# Editing a Minibinder Against a PBP Domain-Containing Protein

The target is a PBP domain-containing protein from Acidobacteriota, and the binder is a minibinder of 65 residues.

Target sequence: MLNVQTRLAIAIAAVWIAGNATVPAALSQTSDIAVVVNEKNPVKNLSSQEVRNIFAGDRRSWPGGLPIKLFVRAPDAHERAVLLKLLGMSESDYKNYWTAKIFRGEVQSEPIALFSNGMQKEAIKAYPGAVALVNMQDVKPGMKMVKVEGHLPGEEGYPFN

Starting design: MTIEELKLRFVDLVVEYLKRQAQKGKLEGKNEEDEKEALRKEIEEKVEDKKIAEVFLEFLEEIFA

Predicted structure:
Amino acid sequence: MLNVQTRLAIAIAAVWIAGNATVPAALSQTSDIAVVVNEKNPVKNLSSQEVRNIFAGDRRSWPGGLPIKLFVRAPDAHERAVLLKLLGMSESDYKNYWTAKIFRGEVQSEPIALFSNGMQKEAIKAYPGAVALVNMQDVKPGMKMVKVEGHLPGEEGYPFN
Amino acid sequence: MTIEELKLRFVDLVVEYLKRQAQKGKLEGKNEEDEKEALRKEIEEKVEDKKIAEVFLEFLEEIFA
Repeated sequence: MLNVQTRLAIAIAAVWIAGNATVPAALSQTSDIAVVVNEKNPVKNLSSQEVRNIFAGDRRSWPGGLPIKLFVRAPDAHERAVLLKLLGMSESDYKNYWTAKIFRGEVQSEPIALFSNGMQKEAIKAYPGAVALVNMQDVKPGMKMVKVEGHLPGEEGYPFN
Repeated sequence: MTIEELKLRFVDLVVEYLKRQAQKGKLEGKNEEDEKEALRKEIEEKVEDKKIAEVFLEFLEEIFA
């Protein structure tokens, strides 16, 4: 049985072949990973470098001084793979990276790893400074998507997939 | 207390539990079912009001459903 992502890709391809219709690039980007924040966070856009700095723990506050609260998916989720890719790390590198930052006193703890998209939604809603990576298909009310390099997930030029 | 306020307290309990387990290195190798059961026990141990605990257990089922 094909998974949902594969079935959506097949459906998009069938539309392009059968209809001659120009389908916006947004329909071909079903696996994009959104950067989401709390709905009260006013941030609208981040560069790819700013996203990397946030998830590496190198940027610790939002403008205005609100502390950034990182939430990440537990290992084996697609969002986890995208996190590791944007950081340029293996799982082992990631563990060592955060261990070292804690020993140097740069952060008090590694990012909280969450095991479901339902929990990510609730964490984003609960913490004004929260930021997480969420598959665009799983973005729910209460999560605010942030543009990256001026693009929303699903748009041409969006960098995280 | 409202449902929204109870959910915030539930999220705090879960986040603090996961933080403690990560500091102890106990999250590696666990599956989703094991995590759900561990959280059930945490709720039953830490939440003294049985009505609140029952609500938290309902929230737990929701996030794993």

Every structure and every binding outcome described here was computed by a model; none was measured.

1. The first design paired two edits in the binder's helix 1, L8A and V14L. Together they were predicted to be unfavorable for binding, so the starting design remained the best design so far. L8 had packed against the target's A126, and V14 against its M119. The new pose was too uncertain to show what replaced those contacts. Trimming L8 may have cost apolar surface, but the pair was not separated.

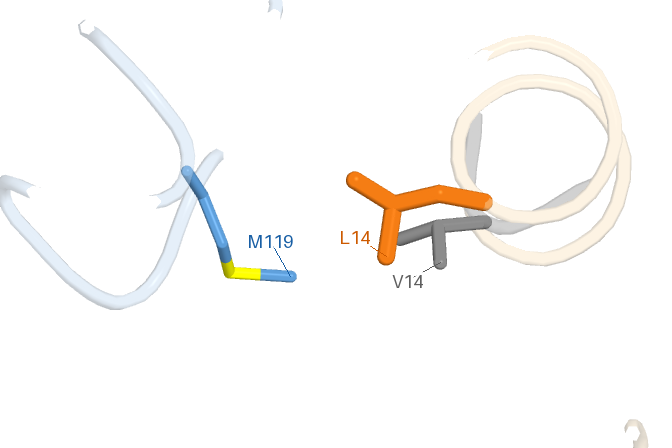
V14L beside the target's M119, with the old side chain in gray, the new one in orange and the target in blue. Only one of the repeated predictions is pictured each time, with dashes for its possible hydrogen bonds; the description keeps to bonds found in a majority of the models.

2. The next design carried one edit in helix 2, E32A. With E32A present, the binder's hold on the target was predicted to tighten, and the edit was carried forward. Both the old glutamate and the new alanine only grazed the target's F115. A likely reason is that alanine removed a charge from beside an aromatic ring that had no use for it.

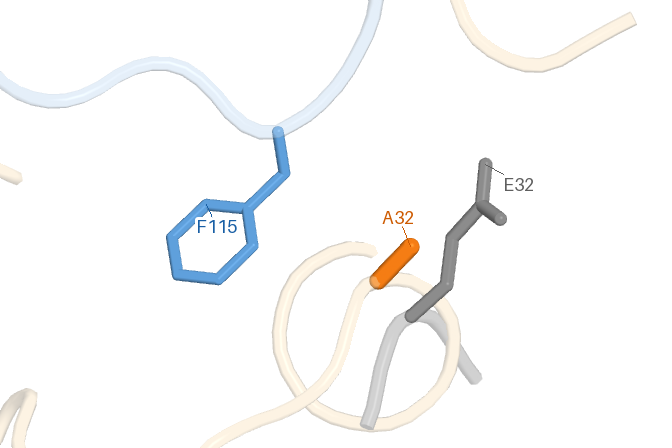
E32A beside the target's F115.

3. K19Q changed a residue in helix 1. Once it was adopted, the binder was predicted to bind the target about as before, and K19 was kept. Lysine and glutamine both packed against the target's I112. Elsewhere, A32 gained contact with F115 while V11 lost Y127. The positive charge at position 19 was probably not contributing much.

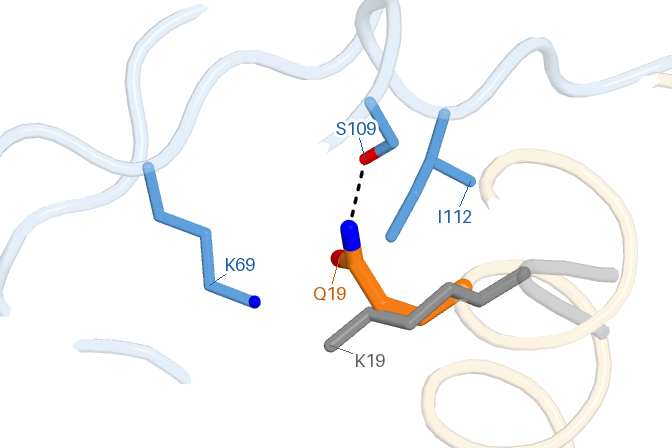
K19Q near the target's K69, S109 and I112.

4. Two edits came together here: D12S in helix 1 and E35P in helix 2. As a result of the pair, much affinity toward the target was predicted to be lost, and neither edit was kept. D12 had hydrogen-bonded to the target's Y127, and E35 had packed against F115. The model gave no dependable pose for the new pair. Proline tends to disrupt helices, which may have contributed, but the two effects cannot be told apart.

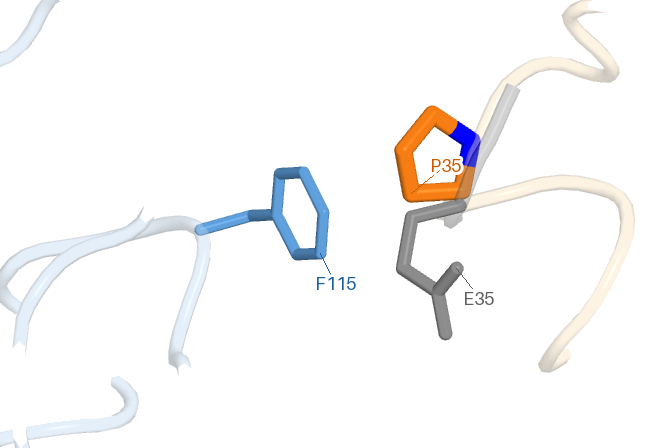
E35P near the target's F115, with the variant laid onto the earlier design's pose.

5. D12H returned to the same helix 1 position with a different side chain. Taken on its own, it appeared binding-neutral in the predictions, and D12 stayed. The aspartate's hydrogen bond to Y127 gave way to packing by histidine on the same tyrosine. V11 also lost its contact with Y127, and I63 lost G118. Histidine's aromatic ring may have compensated for the missing hydrogen bond.

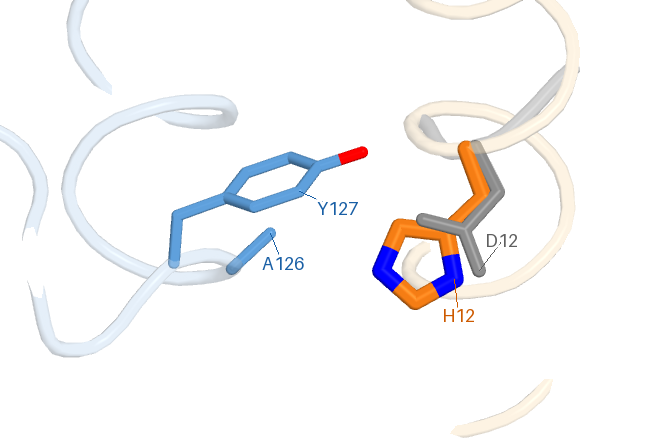
D12H near the target's A126 and Y127.

6. N31M placed a longer, apolar side chain in the loop between helices 1 and 2. The edit was predicted to be unfavorable for binding, so N31 was retained. Asparagine had made only slight contact with the target's F115, and methionine held no lasting contact at all, although L18 now reached F115. An apolar side chain without an apolar partner probably gained nothing here.

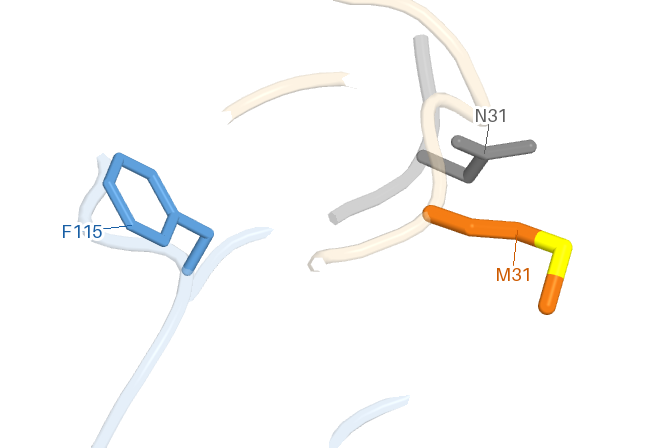
N31M near the target's F115.

7. This design combined V11T in helix 1 with I63A in helix 3. With both present, the binder's hold was predicted to tighten, and both were carried forward. T11 kept V11's packing on A126 and Y127 but gave up M119 and E122, while F10 picked up M119. A63 kept the backbone hydrogen bond to S116 and the packing on G118 and M119, and added a backbone-to-backbone hydrogen bond with G118. The smaller residue at 63 may have allowed a closer fit, though the credit cannot be divided between the edits.

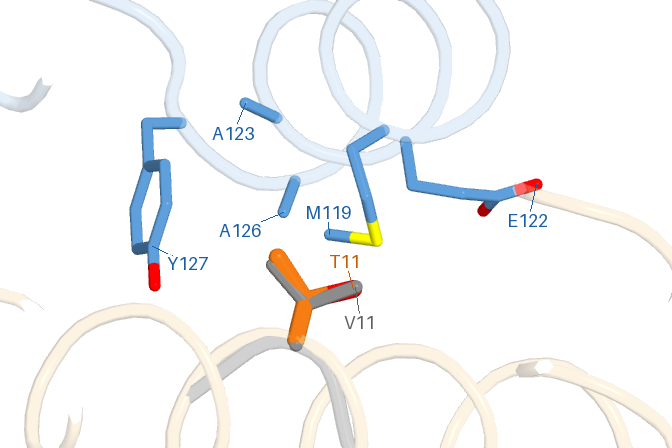
V11T near the target's M119, E122, A123, A126 and Y127.

8. K26F swapped a charged loop residue for a large aromatic one. Once it was adopted, the binder was predicted to bind the target more loosely, and K26 was kept. Neither side chain had a steady contact with the target. Elsewhere, T11 gained packing on E122, but K7 came close to the target's K121, which has the same charge. That repulsion may have played a part; the contacts do not settle it.

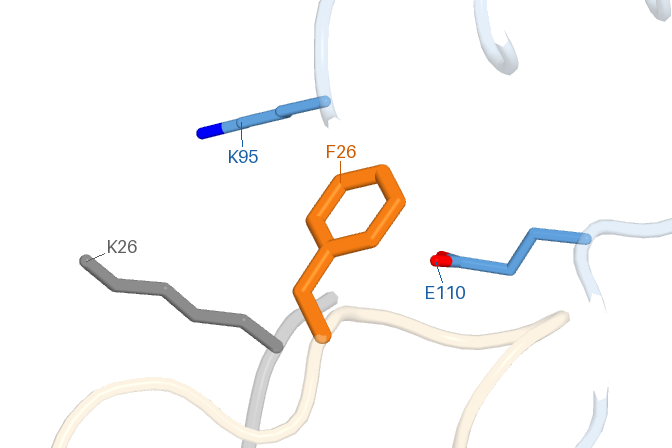
K26F near the target's K95 and E110.

9. E35R reversed the charge at position 35 in helix 2. As a result, affinity toward the target was predicted to be heavily lost, and E35 stayed. Arginine still packed against F115, L18 gained the same residue, and K19 was no longer close to the like-charged K69. These contacts do not explain so large a drop. At most, they suggest that a long, charged side chain was a poor match for F115.

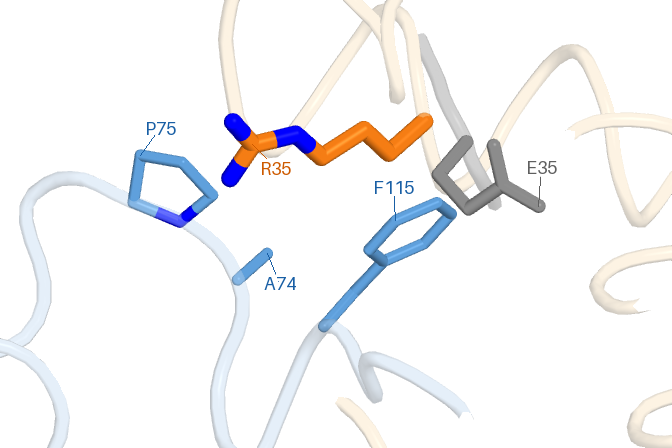
E35R near the target's A74, P75 and F115.

10. A63G removed the last side-chain carbon from position 63 in helix 3. Taken on its own, it appeared to disfavor binding strongly in the predictions, so A63 was kept. The backbone hydrogen bond to S116 survived, but the one with G118 disappeared, as did the packing on G118 and M119. F64 also lost S116. Glycine probably left too little surface here and made the helix more flexible.

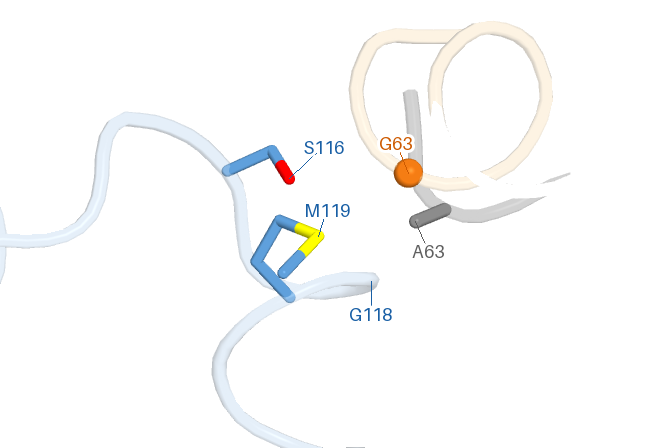
A63G near the target's S116, G118 and M119.

11. A63Y tried a large aromatic side chain at the same position. It was predicted to be strongly unfavorable for binding, and A63 remained. Tyrosine packed on G118, M119 and E122 and hydrogen-bonded to E122. Yet the backbone hydrogen bond with G118 was gone, as were K7's salt bridge with E122 and T11's contact with Y127. Its bulk probably displaced neighbors that had been well placed.

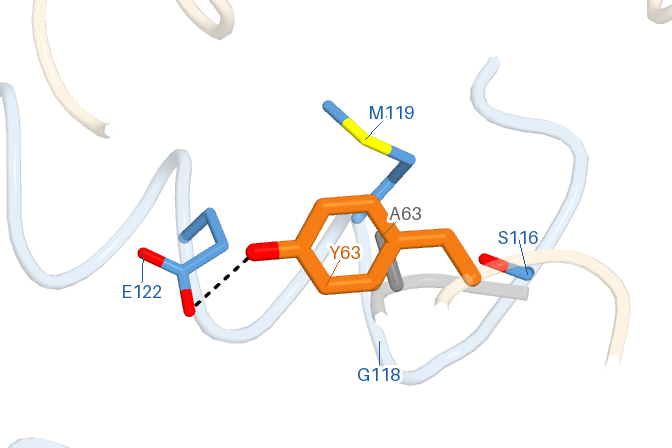
A63Y near the target's S116, G118, M119 and E122.

12. T11K and A63L were introduced together, in helices 1 and 3. With both present, the binder's hold was predicted to loosen greatly, and neither was kept. T11 had packed on A126 and Y127, and A63 had both packed on G118 and M119 and hydrogen-bonded through its backbone to S116 and G118. No reliable pose showed what followed. Lysine put a charge among largely apolar contacts, and leucine added bulk; either could be to blame.

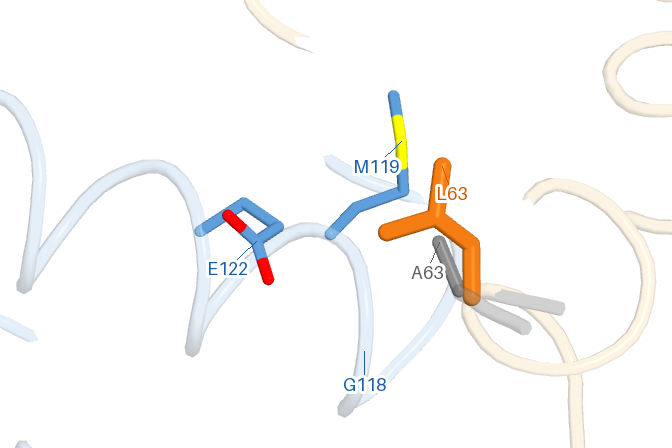
A63L near the target's G118, M119 and E122.

13. F10N in helix 1 was joined by E35L in helix 2. Once the pair was adopted, the binder was predicted to bind the target far more loosely, and both edits were dropped. F10 had packed on M119, and E35 on F115. The new pose was again unreliable. Replacing an apolar ring with polar asparagine plausibly weakened the contact with M119, but the effect of leucine at 35 remained unknown.

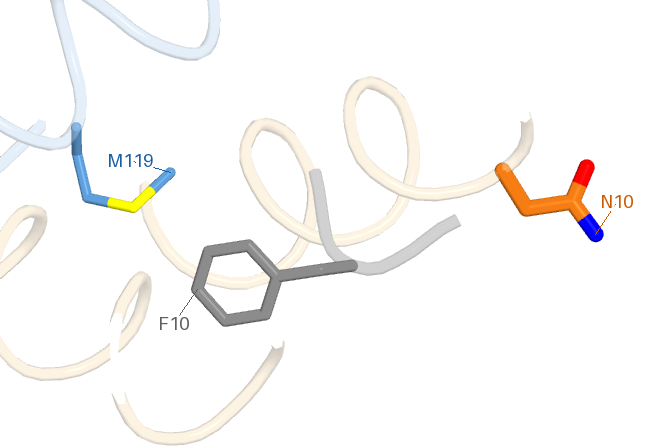
F10N near the target's M119, with the variant laid onto the earlier design's pose.

14. A22V enlarged a small residue in helix 1. As a result, affinity toward the target was predicted to be heavily lost, and A22 was retained. Alanine had only brushed the target's E110; valine packed against it, while V15 lost I112. Pressing an apolar side chain against a charged one probably offered little return for the added bulk.

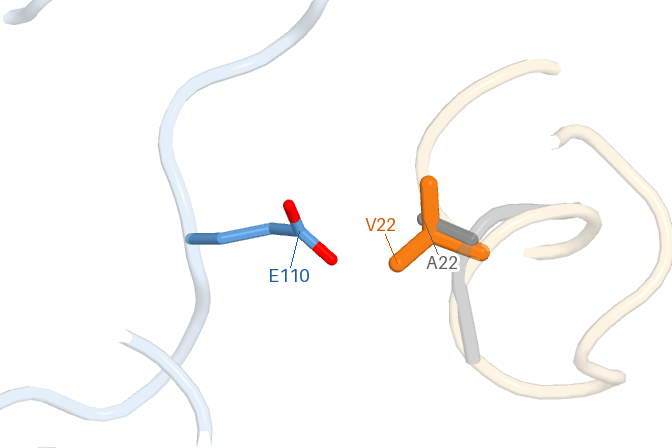
A22V beside the target's E110.

15. E35V put a compact apolar side chain at position 35 in helix 2. Taken on its own, it appeared to favor binding strongly in the predictions, and it was carried forward. Valine packed on F115, as glutamate had, even though V15 and L18 both lost I112. K19 was also no longer near the like-charged K69. An uncharged, apolar side chain probably suited the aromatic F115 better.

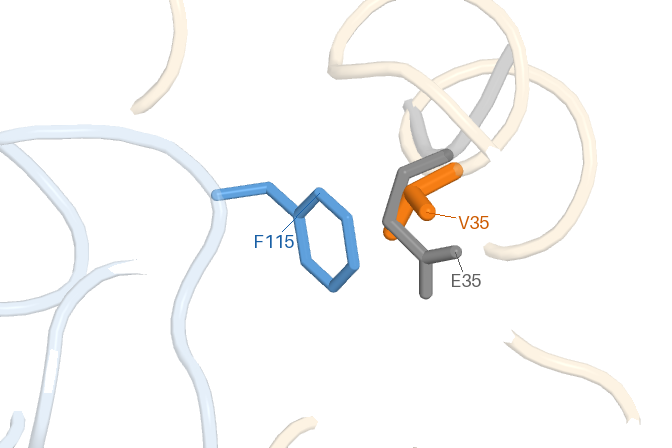
E35V beside the target's F115.

16. N31R placed a long, positively charged side chain in the loop after helix 1. The edit was predicted to be neutral for binding, and N31 was kept. Arginine touched F115 as lightly as asparagine had. A polar side chain can remain in water at little cost, which may be why the change passed almost unnoticed.

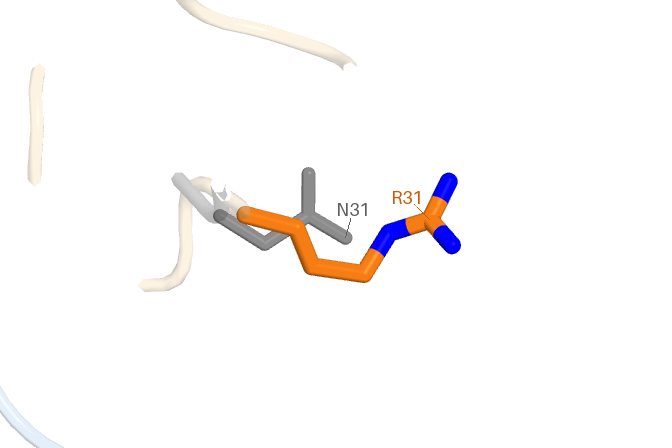
N31R, with no target residue close enough to be drawn.

17. E28D shortened an acidic loop residue while keeping its charge. With E28D present, the binder's hold was predicted to stay about the same, and E28 was kept. Glutamate had formed a salt bridge with the target's K95; the shorter aspartate made no steady contact. That salt bridge therefore seems to have contributed little to the predicted binding.

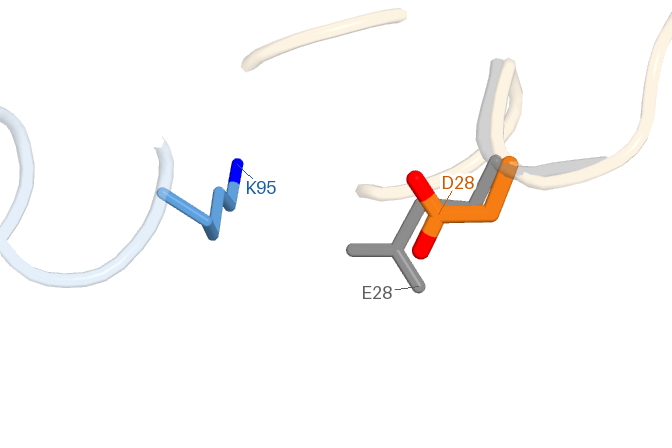
E28D near the target's K95.

18. N31F brought a large aromatic side chain to the loop after helix 1. Once it was adopted, the binder was predicted to bind the target far more loosely, and N31 remained. Phenylalanine found no steady contact, the whole pose shifted, and E28 lost its salt bridge with K95. An exposed apolar ring with no partner may have favored a different placement.

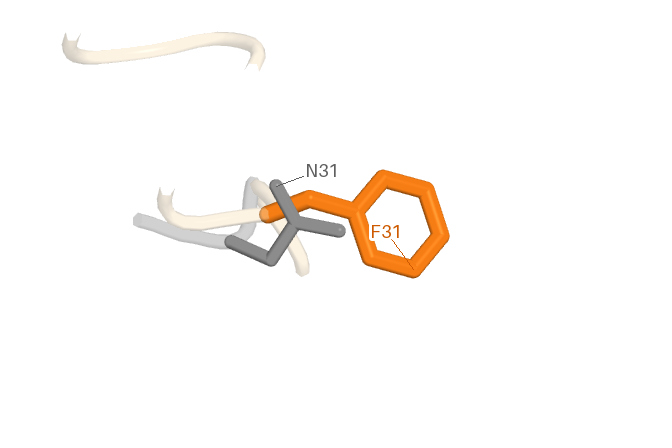
N31F, with the old binder laid onto the new pose and no target residue close enough to be drawn.

19. Q21E added a negative charge in helix 1. As a result, affinity toward the target was predicted to be neither gained nor lost, and Q21 was kept. Neither side chain made a steady contact with the target, which fits the lack of effect.

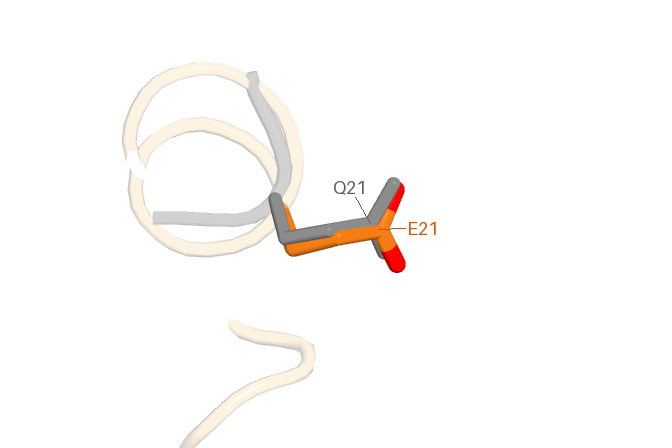
Q21E, with no target residue close enough to be drawn.

The best design overall was the fifteenth, which carries V11T, E32A, E35V and I63A and was predicted to bind far better than the starting design.

Final design: MTIEELKLRFTDLVVEYLKRQAQKGKLEGKNAEDVKEALRKEIEEKVEDKKIAEVFLEFLEEAFA

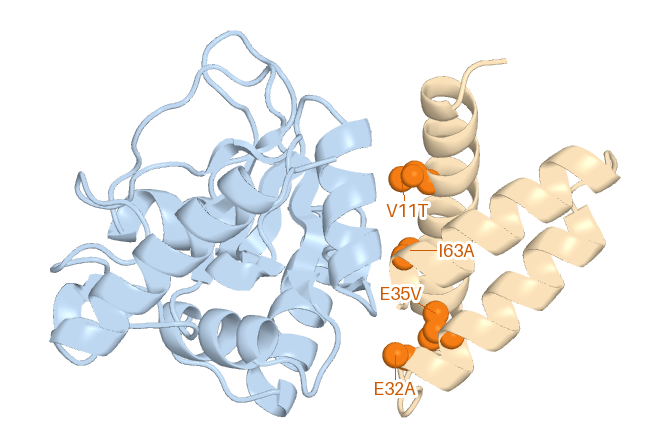
The whole final complex, with the target in pale blue, the binder in pale orange and the side chains that differ from the start as orange spheres.

What this target wants, according to the predictions, is a compact, largely apolar binder surface. Around F115, L18, L27, A32, V35 and F64 make the contact. Position 35 favored valine and strongly disfavored arginine; proline and leucine failed only alongside other edits, so their own effects are unresolved. At position 32, alanine was favored over glutamate.

Position 63, beside S116, G118 and M119, favored a small side chain. Alanine arrived with V11T, but glycine and tyrosine each did much worse than alanine when tested alone. Leucine was tried only with T11K.

In helix 1, L8, F10, T11 and V14 cover M119 and A126, and apolar residues look sensible at 8, 10 and 14, though these positions were tested only in pairs. Position 12, facing Y127, accepted aspartate or histidine. Position 22 should stay small.

The predictions also favor keeping large apolar residues out of loop positions 26 and 31, where they found no partner on the target. Positions 19, 21 and 28 tolerated the conservative changes tried, which makes them better places for adjusting other properties than for seeking affinity.